Researcher: The target is an HTH araC/xylS-type domain-containing protein from Alteromonadaceae: MFKVFKELPHVLESDVRTIATINTRLNQALNWAQDNLHLGVTTDDLAQQAYLTRSTFDRHFRQTMQTSPHVWLTAIKLEKAKALLISSQLTIETIAKSCGYISALSLRISFKKQLGITPGQFRKQHCA

The starting nanobody, numbered sequentially along its chain, is: EVQLVESGGGLVQAGGSLRLSCVASGITISGDTMAWYRQPPGNERDWVATIYYKETYYADSVKGRFTVSRDNAKNTLYLQMNSLEPEDTATYYCWDYYYNIWGQGTLVTVSS

A model of the two together, with the target as the first chain:
């Protein structure tokens, strides 16, 4: 069985190139999202940046990242919010906009849901 | 091993300019969150500016006069300070969010 597959390199080479191309497009979308969160990035935007249909993007994202695009976007927005809460004296309103939330209220709801405390409480616990 | 070293401070007349440098060693600063703080004589440390990837943020007191930037090839964070005023007199520190480390500081004195 294994020796027969070594005799068909074009099939294996084609599959490797296809997987590498999709992974490159996925990495492009992830890097773009990190740099552009303030724009209000959606899962449709991610798929567009990867040059994939939404269904194809969602499937490869889940296979590669072991999570959904929506869950991943929520996580990176909250990581940015945490960094800005600690590294600056920006208002919660400014931080929310910088992370792509519609409002400070939207950030507070998401932050408390995911981390169990408010952005203000988080900042106070981690201030120098 | 992980170290931040500020330089470029000194005495400057009001209205002048200075460029501060913060050289990182033991870490790569690209994609990191970093900030400048300053401590005026006899006062608490105040936030000045933050860089998050390519985005920059400033305290209201320095907005329009100061610019934070980073050169990934030199592993260096910069603070360009223009239109300096005596109230800008302070020791300036760079800070890294992920490692939670400070540099030693560099003194800026702005004379009238």
């Amino acid at each position: 069985m294994f020796k027969v597959f070594k005799e068909l390199p074009h099939v294996l080479e084609s599959d490797v190139r296809t997987i590498a191309t999709i992974n490159t497009r996925l990495n492009q979308a992830l890097n773009w999202a990190q740099d552009n969160l303030h724009l209000g990035v959606t899962t449709d935007d991610l798929a567009q940046q990867a040059y994939l249909t939404r269904s194809t993007f969602d499937r490869h994202f889940r296979q590669t990242m072991q999570t959904s695009p929506h869950v991943w976007l929520t996580a990176i927005k909250l990581e940015k919010a945490k960094a800005l809460l600690i590294s600056s004296q920006l208002t919660i309103e400014t931080i929310a906009k910088s992370c792509g939330y519609i409002s400070a209220l939207s950030l507070r709801i998401s932050f408390k849901k995911q981390l169990g405390i408010t952005p203000g409480q988080f900042r106070k616990q981690h201030c120098a | 091993e992980v170290q931040l070293v500020e330089s470029g401070g000194g005495l400057v007349q009001a209205g002048g300019s200075l460029r501060l440098s913060c050289v990182a060693s033991g870490i790569t600063i690209s994609g990191d969150t970093m900030a400048w703080y300053r401590q005026p004589p006899g006062n608490e440390r105040d936030w000045v500016a933050t860089i998050y990837y390519k985005e920059t943020y400033y305290a209201d007191s320095v907005k329009g006069r100061f610019t934070v930037s980073r050169d990934n090839a030199k592993n260096t964070l910069y603070l360009q300070m223009n239109s300096l005023e005596p109230e800008d007199t302070a020791t300036y520190y760079c800070w890294d969010y992920y490692y939670n480390i400070w540099g030693q500081g560099t003194l800026v004195t702005v004379s009238s």

Modeller: All structures and binding effects here are computed predictions, and none is a measurement.

Researcher: What do T33K, Y52T and Y97W do to the nanobody?

Modeller: They are predicted to destabilize the complex greatly. Originally, the binder's Thr33 (CDR1), Tyr52 (CDR2) and Tyr97 (CDR3) all meet the target's helical Ala83. The variant cannot be placed reliably, so the cause is unclear, and the start remains the working design.

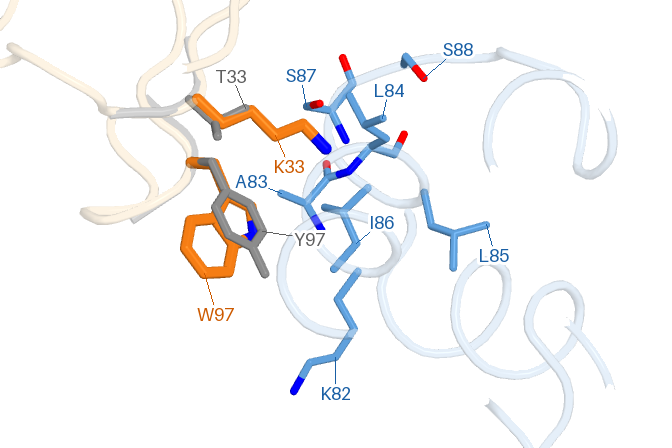
Y97W and T33K laid onto the earlier pose near target Ala83 and Ile86, with old side chains gray, new ones orange and target residues blue. Only one of the repeated predictions is pictured each time, with dashes for its possible hydrogen bonds; some don't hold up in repeat predictions, and the text doesn't count them.

Researcher: And K54Y, in CDR2?

Modeller: Predicted binding is essentially unchanged. A salt bridge to the target's Asp35 becomes a packing contact, which may compensate for it. Lys54 stays.

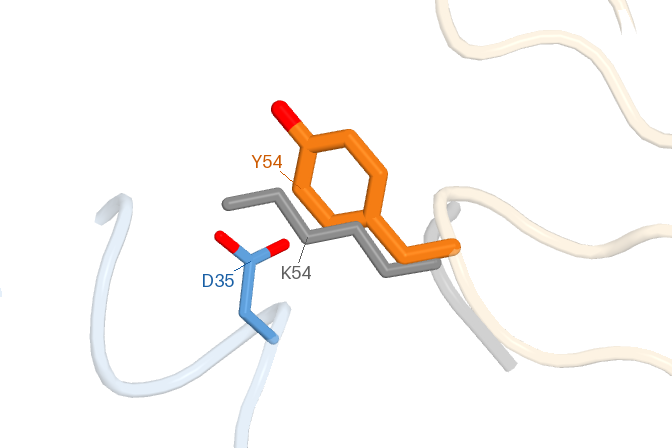
K54Y beside target Asp35.

Researcher: What about Y57F, Y97H and N100Q?

Modeller: Predicted binding is improved, and this becomes the working design. In CDR2, Phe57 gives up a hydrogen bond to the target's Ser98 but still lies against that residue, Leu84 and Leu90, a largely hydrophobic patch. His97 keeps contact with target Ala83 and Ile86 and hydrogen-bonds to Ser87, as the binder's Trp95 now does, while framework Trp47 loses its bond there. Gln100 only grazes target Ile86. No swap can be credited alone.

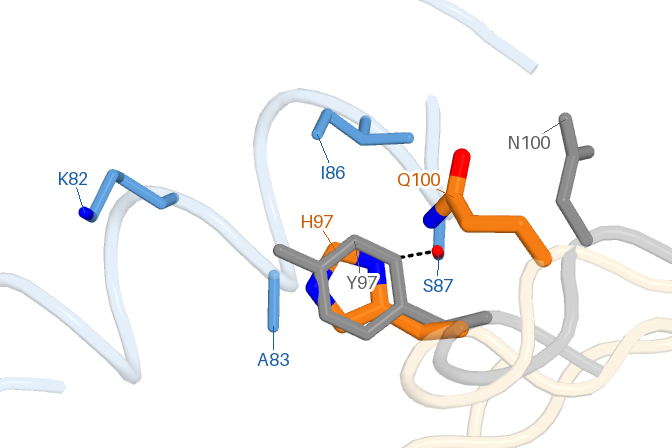
Y97H and N100Q near target Ala83, Ile86 and Ser87.

Researcher: How do T50I, Y53H and Y98S fare?

Modeller: They score far below the working design and are dropped. In CDR2, Thr50 hydrogen-bonds to the target's Ser87 backbone, which an isoleucine side chain cannot do, and Tyr53 meets target Gln34 and Asp35. Tyr98 has no lasting contact. No dependable arrangement emerges to show which change matters.

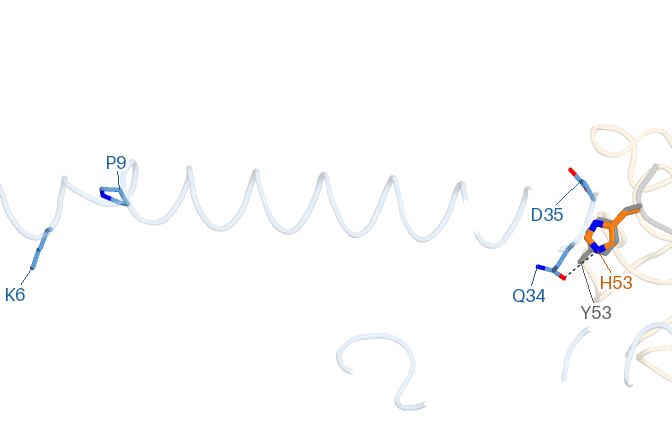
Y53H near target Gln34 and Asp35.

Researcher: And G31N, T50S and Y99T?

Modeller: Predicted binding is weaker, so none is kept. Ser50 preserves the bond to the target's Ser87 backbone. Position 31 loses a faint touch on target Lys6, and position 99 has no regular partner either way. These contacts do little to explain the decline.

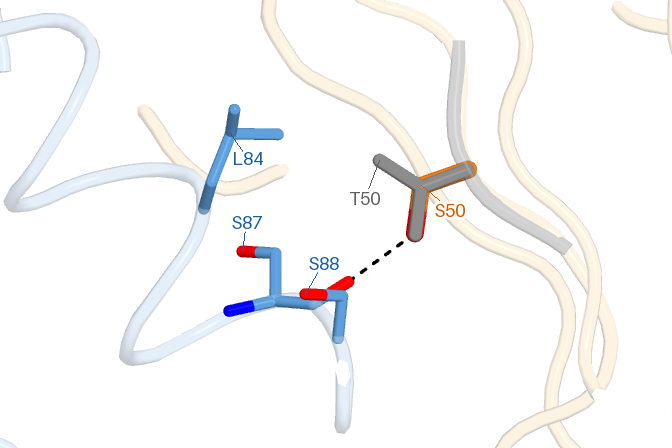
T50S near target Leu84, Ser87 and Ser88.

Researcher: What happens with Y53N, H97W and Y98W?

Modeller: The set is predicted to be strongly deleterious and is discarded. Asn53 hydrogen-bonds to the target's Asp35 but leaves Gln34. Trp97 still covers target Ala83 and Ile86, yet neither it nor Trp95 bonds to Ser87, and Trp98 merely brushes target Met1. The lost polar contacts may outweigh the packing regained elsewhere.

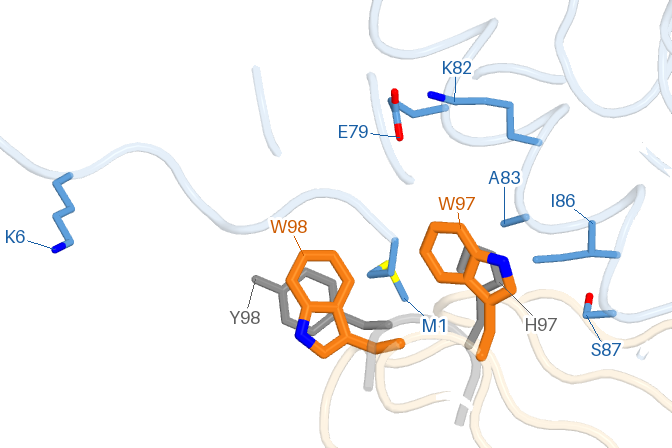
H97W and Y98W with target Met1, Ala83, Ile86 and Ser87.

Researcher: What does D32H do by itself?

Modeller: Predicted binding is sharply reduced, so Asp32 stays. This CDR1 residue forms a salt bridge with the target's Lys6, whereas histidine finds no consistent partner. The nanobody shifts, and CDR2 loses contacts with target Gln34, Asp35 and His38. The negative charge probably helps hold the binder's orientation.

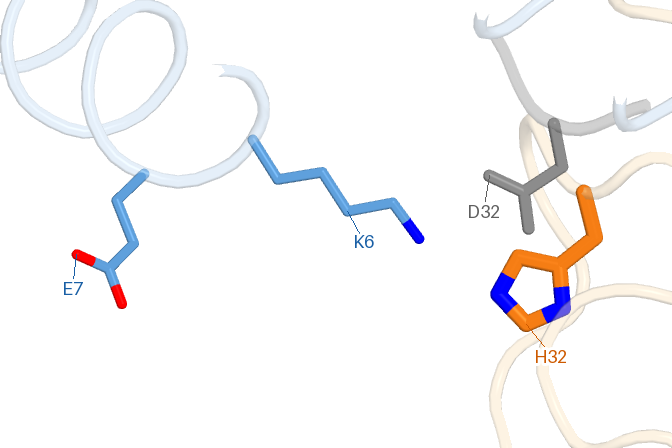
D32H near target Lys6 and Glu7.

Researcher: And D32I with Y53H and W95A?

Modeller: Predicted binding is much weaker, and the swaps are dropped. All three positions disengage as the nanobody moves: 32 from the target's Lys6, 53 from Gln34 and Asp35, and 95 from Ser87 and Ala128. Losing Asp32 could be enough, so the cost of removing the tryptophan is unknown.

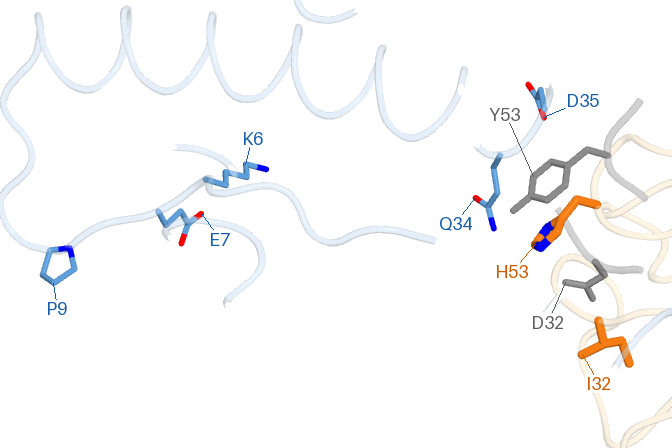
Y53H and D32I near target Lys6, Gln34 and Asp35.

Researcher: What about Y98S alone?

Modeller: It is predicted to be neutral, and Tyr98 remains. Neither side chain engages the target consistently. That suggests the earlier drop with T50I and Y53H comes mainly from one or both of those swaps.

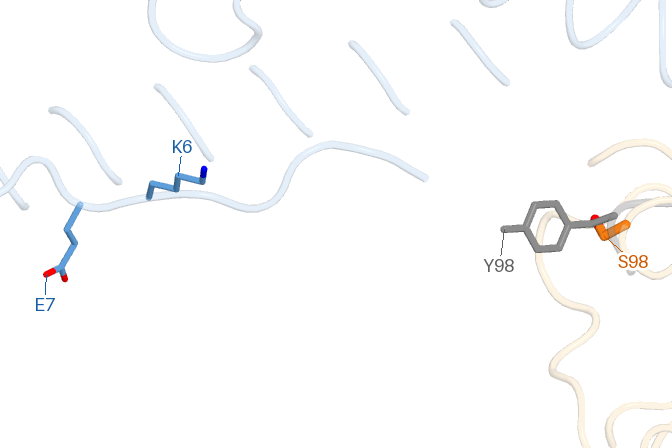
Y98S near target Lys6 and Glu7.

Researcher: How about F57L, Y98L and Q100Y?

Modeller: They are predicted to destabilize the complex severely and are not adopted. Of the original residues, only Phe57 has substantial contact, with the target's Leu84, Leu90 and Ser98. Leucine may cover that patch less well, but the variant's placement is too uncertain to tell.

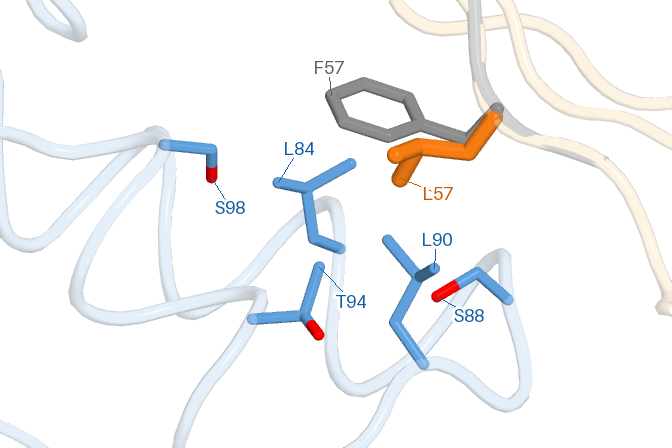
F57L laid onto the earlier pose near target Leu84, Leu90 and Ser98.

Researcher: And G31D, T50S and Y52T?

Modeller: This variant scores far below the working design, which stands. Ser50 again keeps its backbone bond, and Asp31 finds no regular partner. Tyr52 rests against the target's Lys80, whereas the shorter threonine only skims Lys80 and Leu84. Losing the ring plausibly contributes, though it is not isolated here.

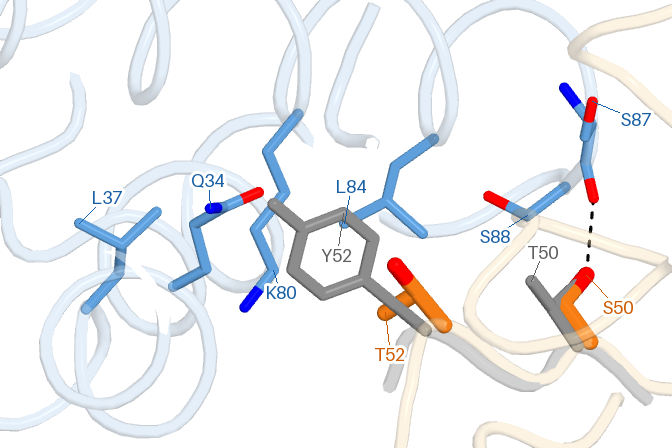
Y52T and T50S near target Lys80, Leu84 and Ser87.

Researcher: What do T50E, Y52D and F57M give?

Modeller: Predicted binding is greatly reduced, and none carries forward. They remove the hydroxyl that bonds to the target's Ser87 and the rings that meet Lys80 and the leucine patch. Burying new negative charges could also be costly, but there is no trustworthy model to confirm it.

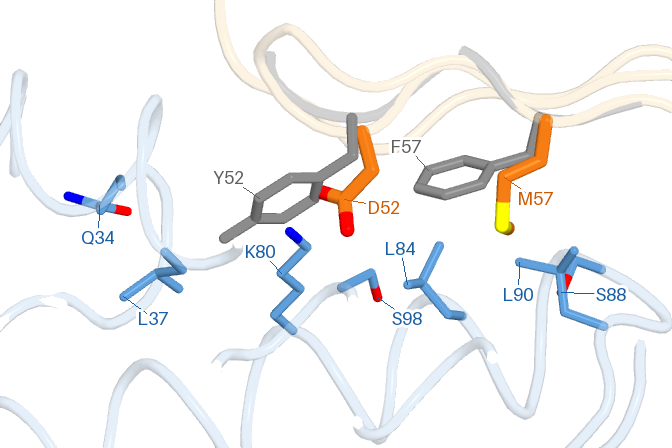
F57M and Y52D laid onto the earlier pose near target Lys80, Leu84 and Leu90.

Researcher: What if H97Y restores the original tyrosine?

Modeller: Predicted binding is about the same, and His97 is retained. Tyrosine loses the bond to the target's Ser87 but adds Lys82 to its contacts with Ala83 and Ile86, while the binder's Trp47 regains its backbone bond to Ser87. Either ring seems to fit, so the earlier gain probably owes more to Y57F, N100Q or both.

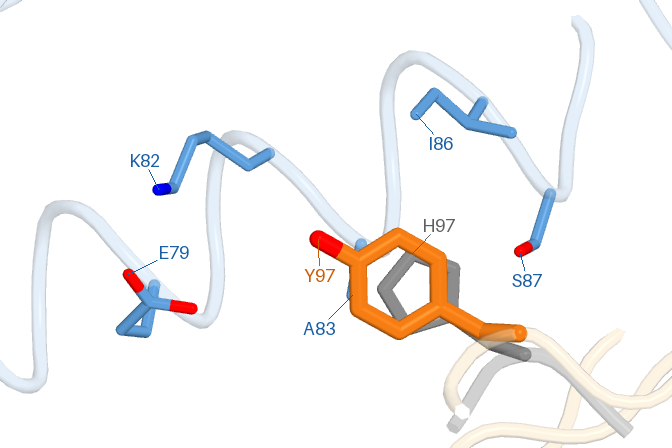
H97Y near target Lys82, Ala83, Ile86 and Ser87.

Researcher: And T33Q, Y98G and Y99I?

Modeller: The combination is predicted to be highly deleterious and is set aside, with no reliable bound structure. Only Thr33 has a regular partner beforehand, the target's Ala83. Glutamine might crowd that spot, as lysine might in the first step, or glycine might loosen CDR3.

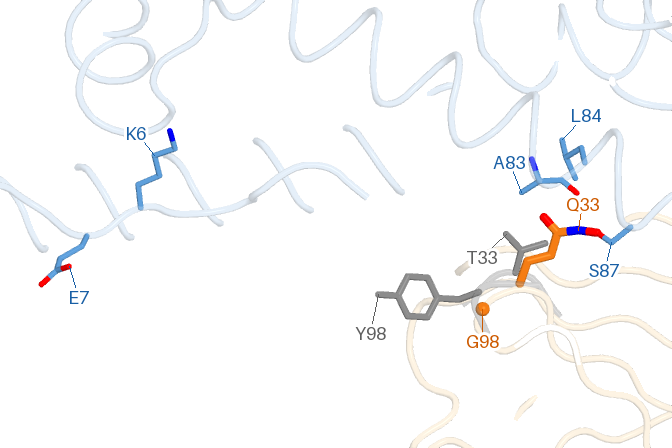
T33Q and Y98G with target Lys6, Ala83 and Ser87.

Researcher: What does T50L do?

Modeller: Predicted binding is weaker, so Thr50 stays. Leucine sits against the target's Leu84 and Ser87 but cannot make threonine's hydrogen bond, and backbone bonds gained by framework Tyr37 and Trp47 apparently do not compensate. A small hydroxyl side chain seems to suit this spot, although keeping the bond does not rescue the Ser50 variants.

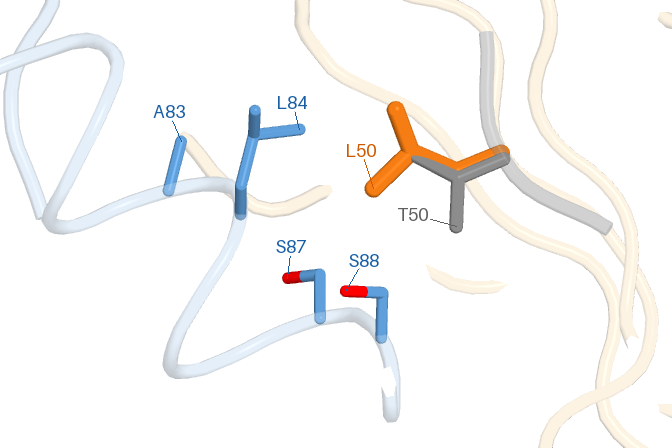
T50L near target Leu84 and Ser87.

Researcher: And Y53R?

Modeller: It is predicted to stabilize the complex and joins the working design. Tyrosine hydrogen-bonds to the target's Gln34 and leans on it and Asp35. Arginine loses that bond but stays against Gln34 and forms a salt bridge with Asp35. Its long, positively charged side chain likely complements this acidic spot on the helix better.

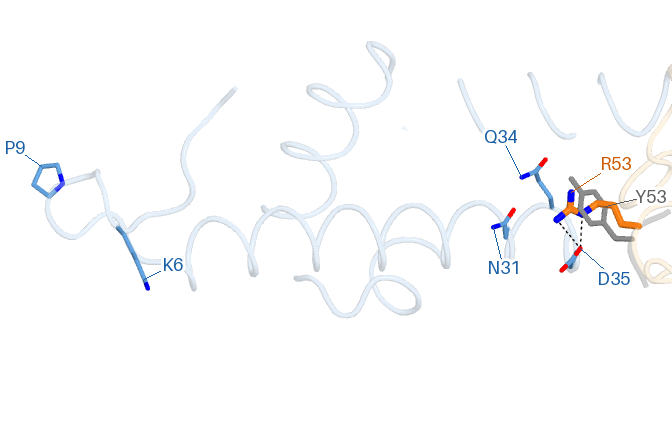
Y53R near target Gln34 and Asp35.

Researcher: What about R53N, F57L and H97Q?

Modeller: Predicted binding is far weaker, and the working design holds. Asn53 loses the target's Gln34 and Asp35, Leu57 keeps the leucines but not Ser98, and Gln97 keeps its packing but not the bond to Ser87. Hydrogen bonds gained elsewhere seem insufficient, and the blame cannot be divided.

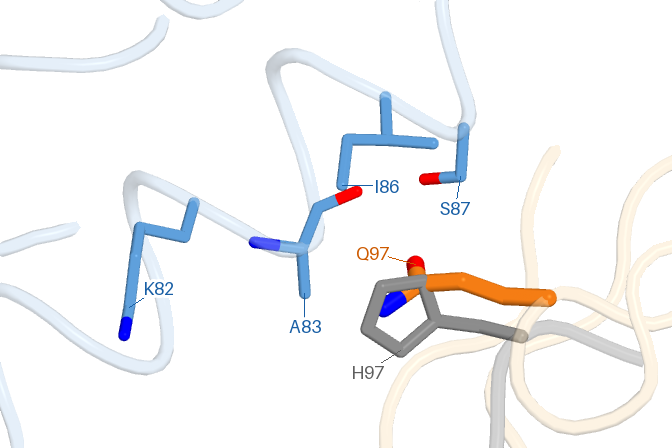
H97Q near target Ala83, Ile86 and Ser87.

Researcher: And Y52F?

Modeller: The swap is predicted to be neutral, and Tyr52 is kept. Both rings lie against the target's Lys80 and Ala83, so the hydroxyl appears dispensable.

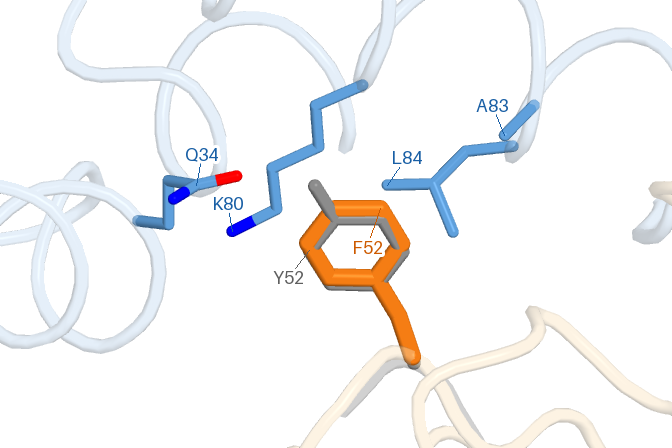
Y52F near target Lys80 and Ala83.

Researcher: Which design comes out best?

Modeller: The one carrying Y53R, Y57F, Y97H and N100Q, whose predicted binding is far stronger than the start's: EVQLVESGGGLVQAGGSLRLSCVASGITISGDTMAWYRQPPGNERDWVATIYRKETFYADSVKGRFTVSRDNAKNTLYLQMNSLEPEDTATYYCWDHYYQIWGQGTLVTVSS

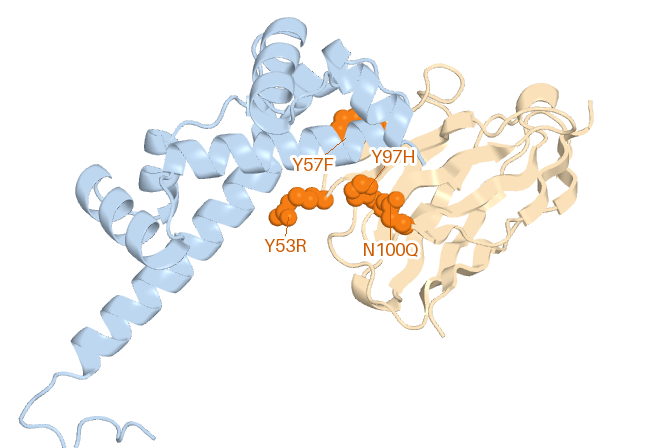
The final complex, with the target pale blue, the binder pale orange and side chains that differ from the start as orange spheres.

Researcher: What does this target want from a binder?

Modeller: The predictions favor broad coverage of the target's stretch from Lys80 to Leu90. On the binder, that means rings at 52 and 57, histidine or tyrosine at 97, a compact Thr33 against target Ala83, and Thr50 bonding to the target's Ser87 backbone. Trp47 covers the following loop and Trp95 also bonds to Ser87, though neither is tested alone.

Complementary charges flank this core. The binder's Arg53 and Lys54 pair with target Asp35, although 54 tolerates tyrosine, and its Glu55 pairs with target Lys80. Asp32 is worth keeping, even though its link to target Lys6 is not among the final model's firm contacts. Position 98 accepts serine.

The predictions argue most directly against losing Asp32 or putting leucine at 50. Longer side chains at 33, non-aromatic ones at 52 or 57, and histidine or asparagine at 53 also look unfavorable, but that evidence comes only from combined swaps.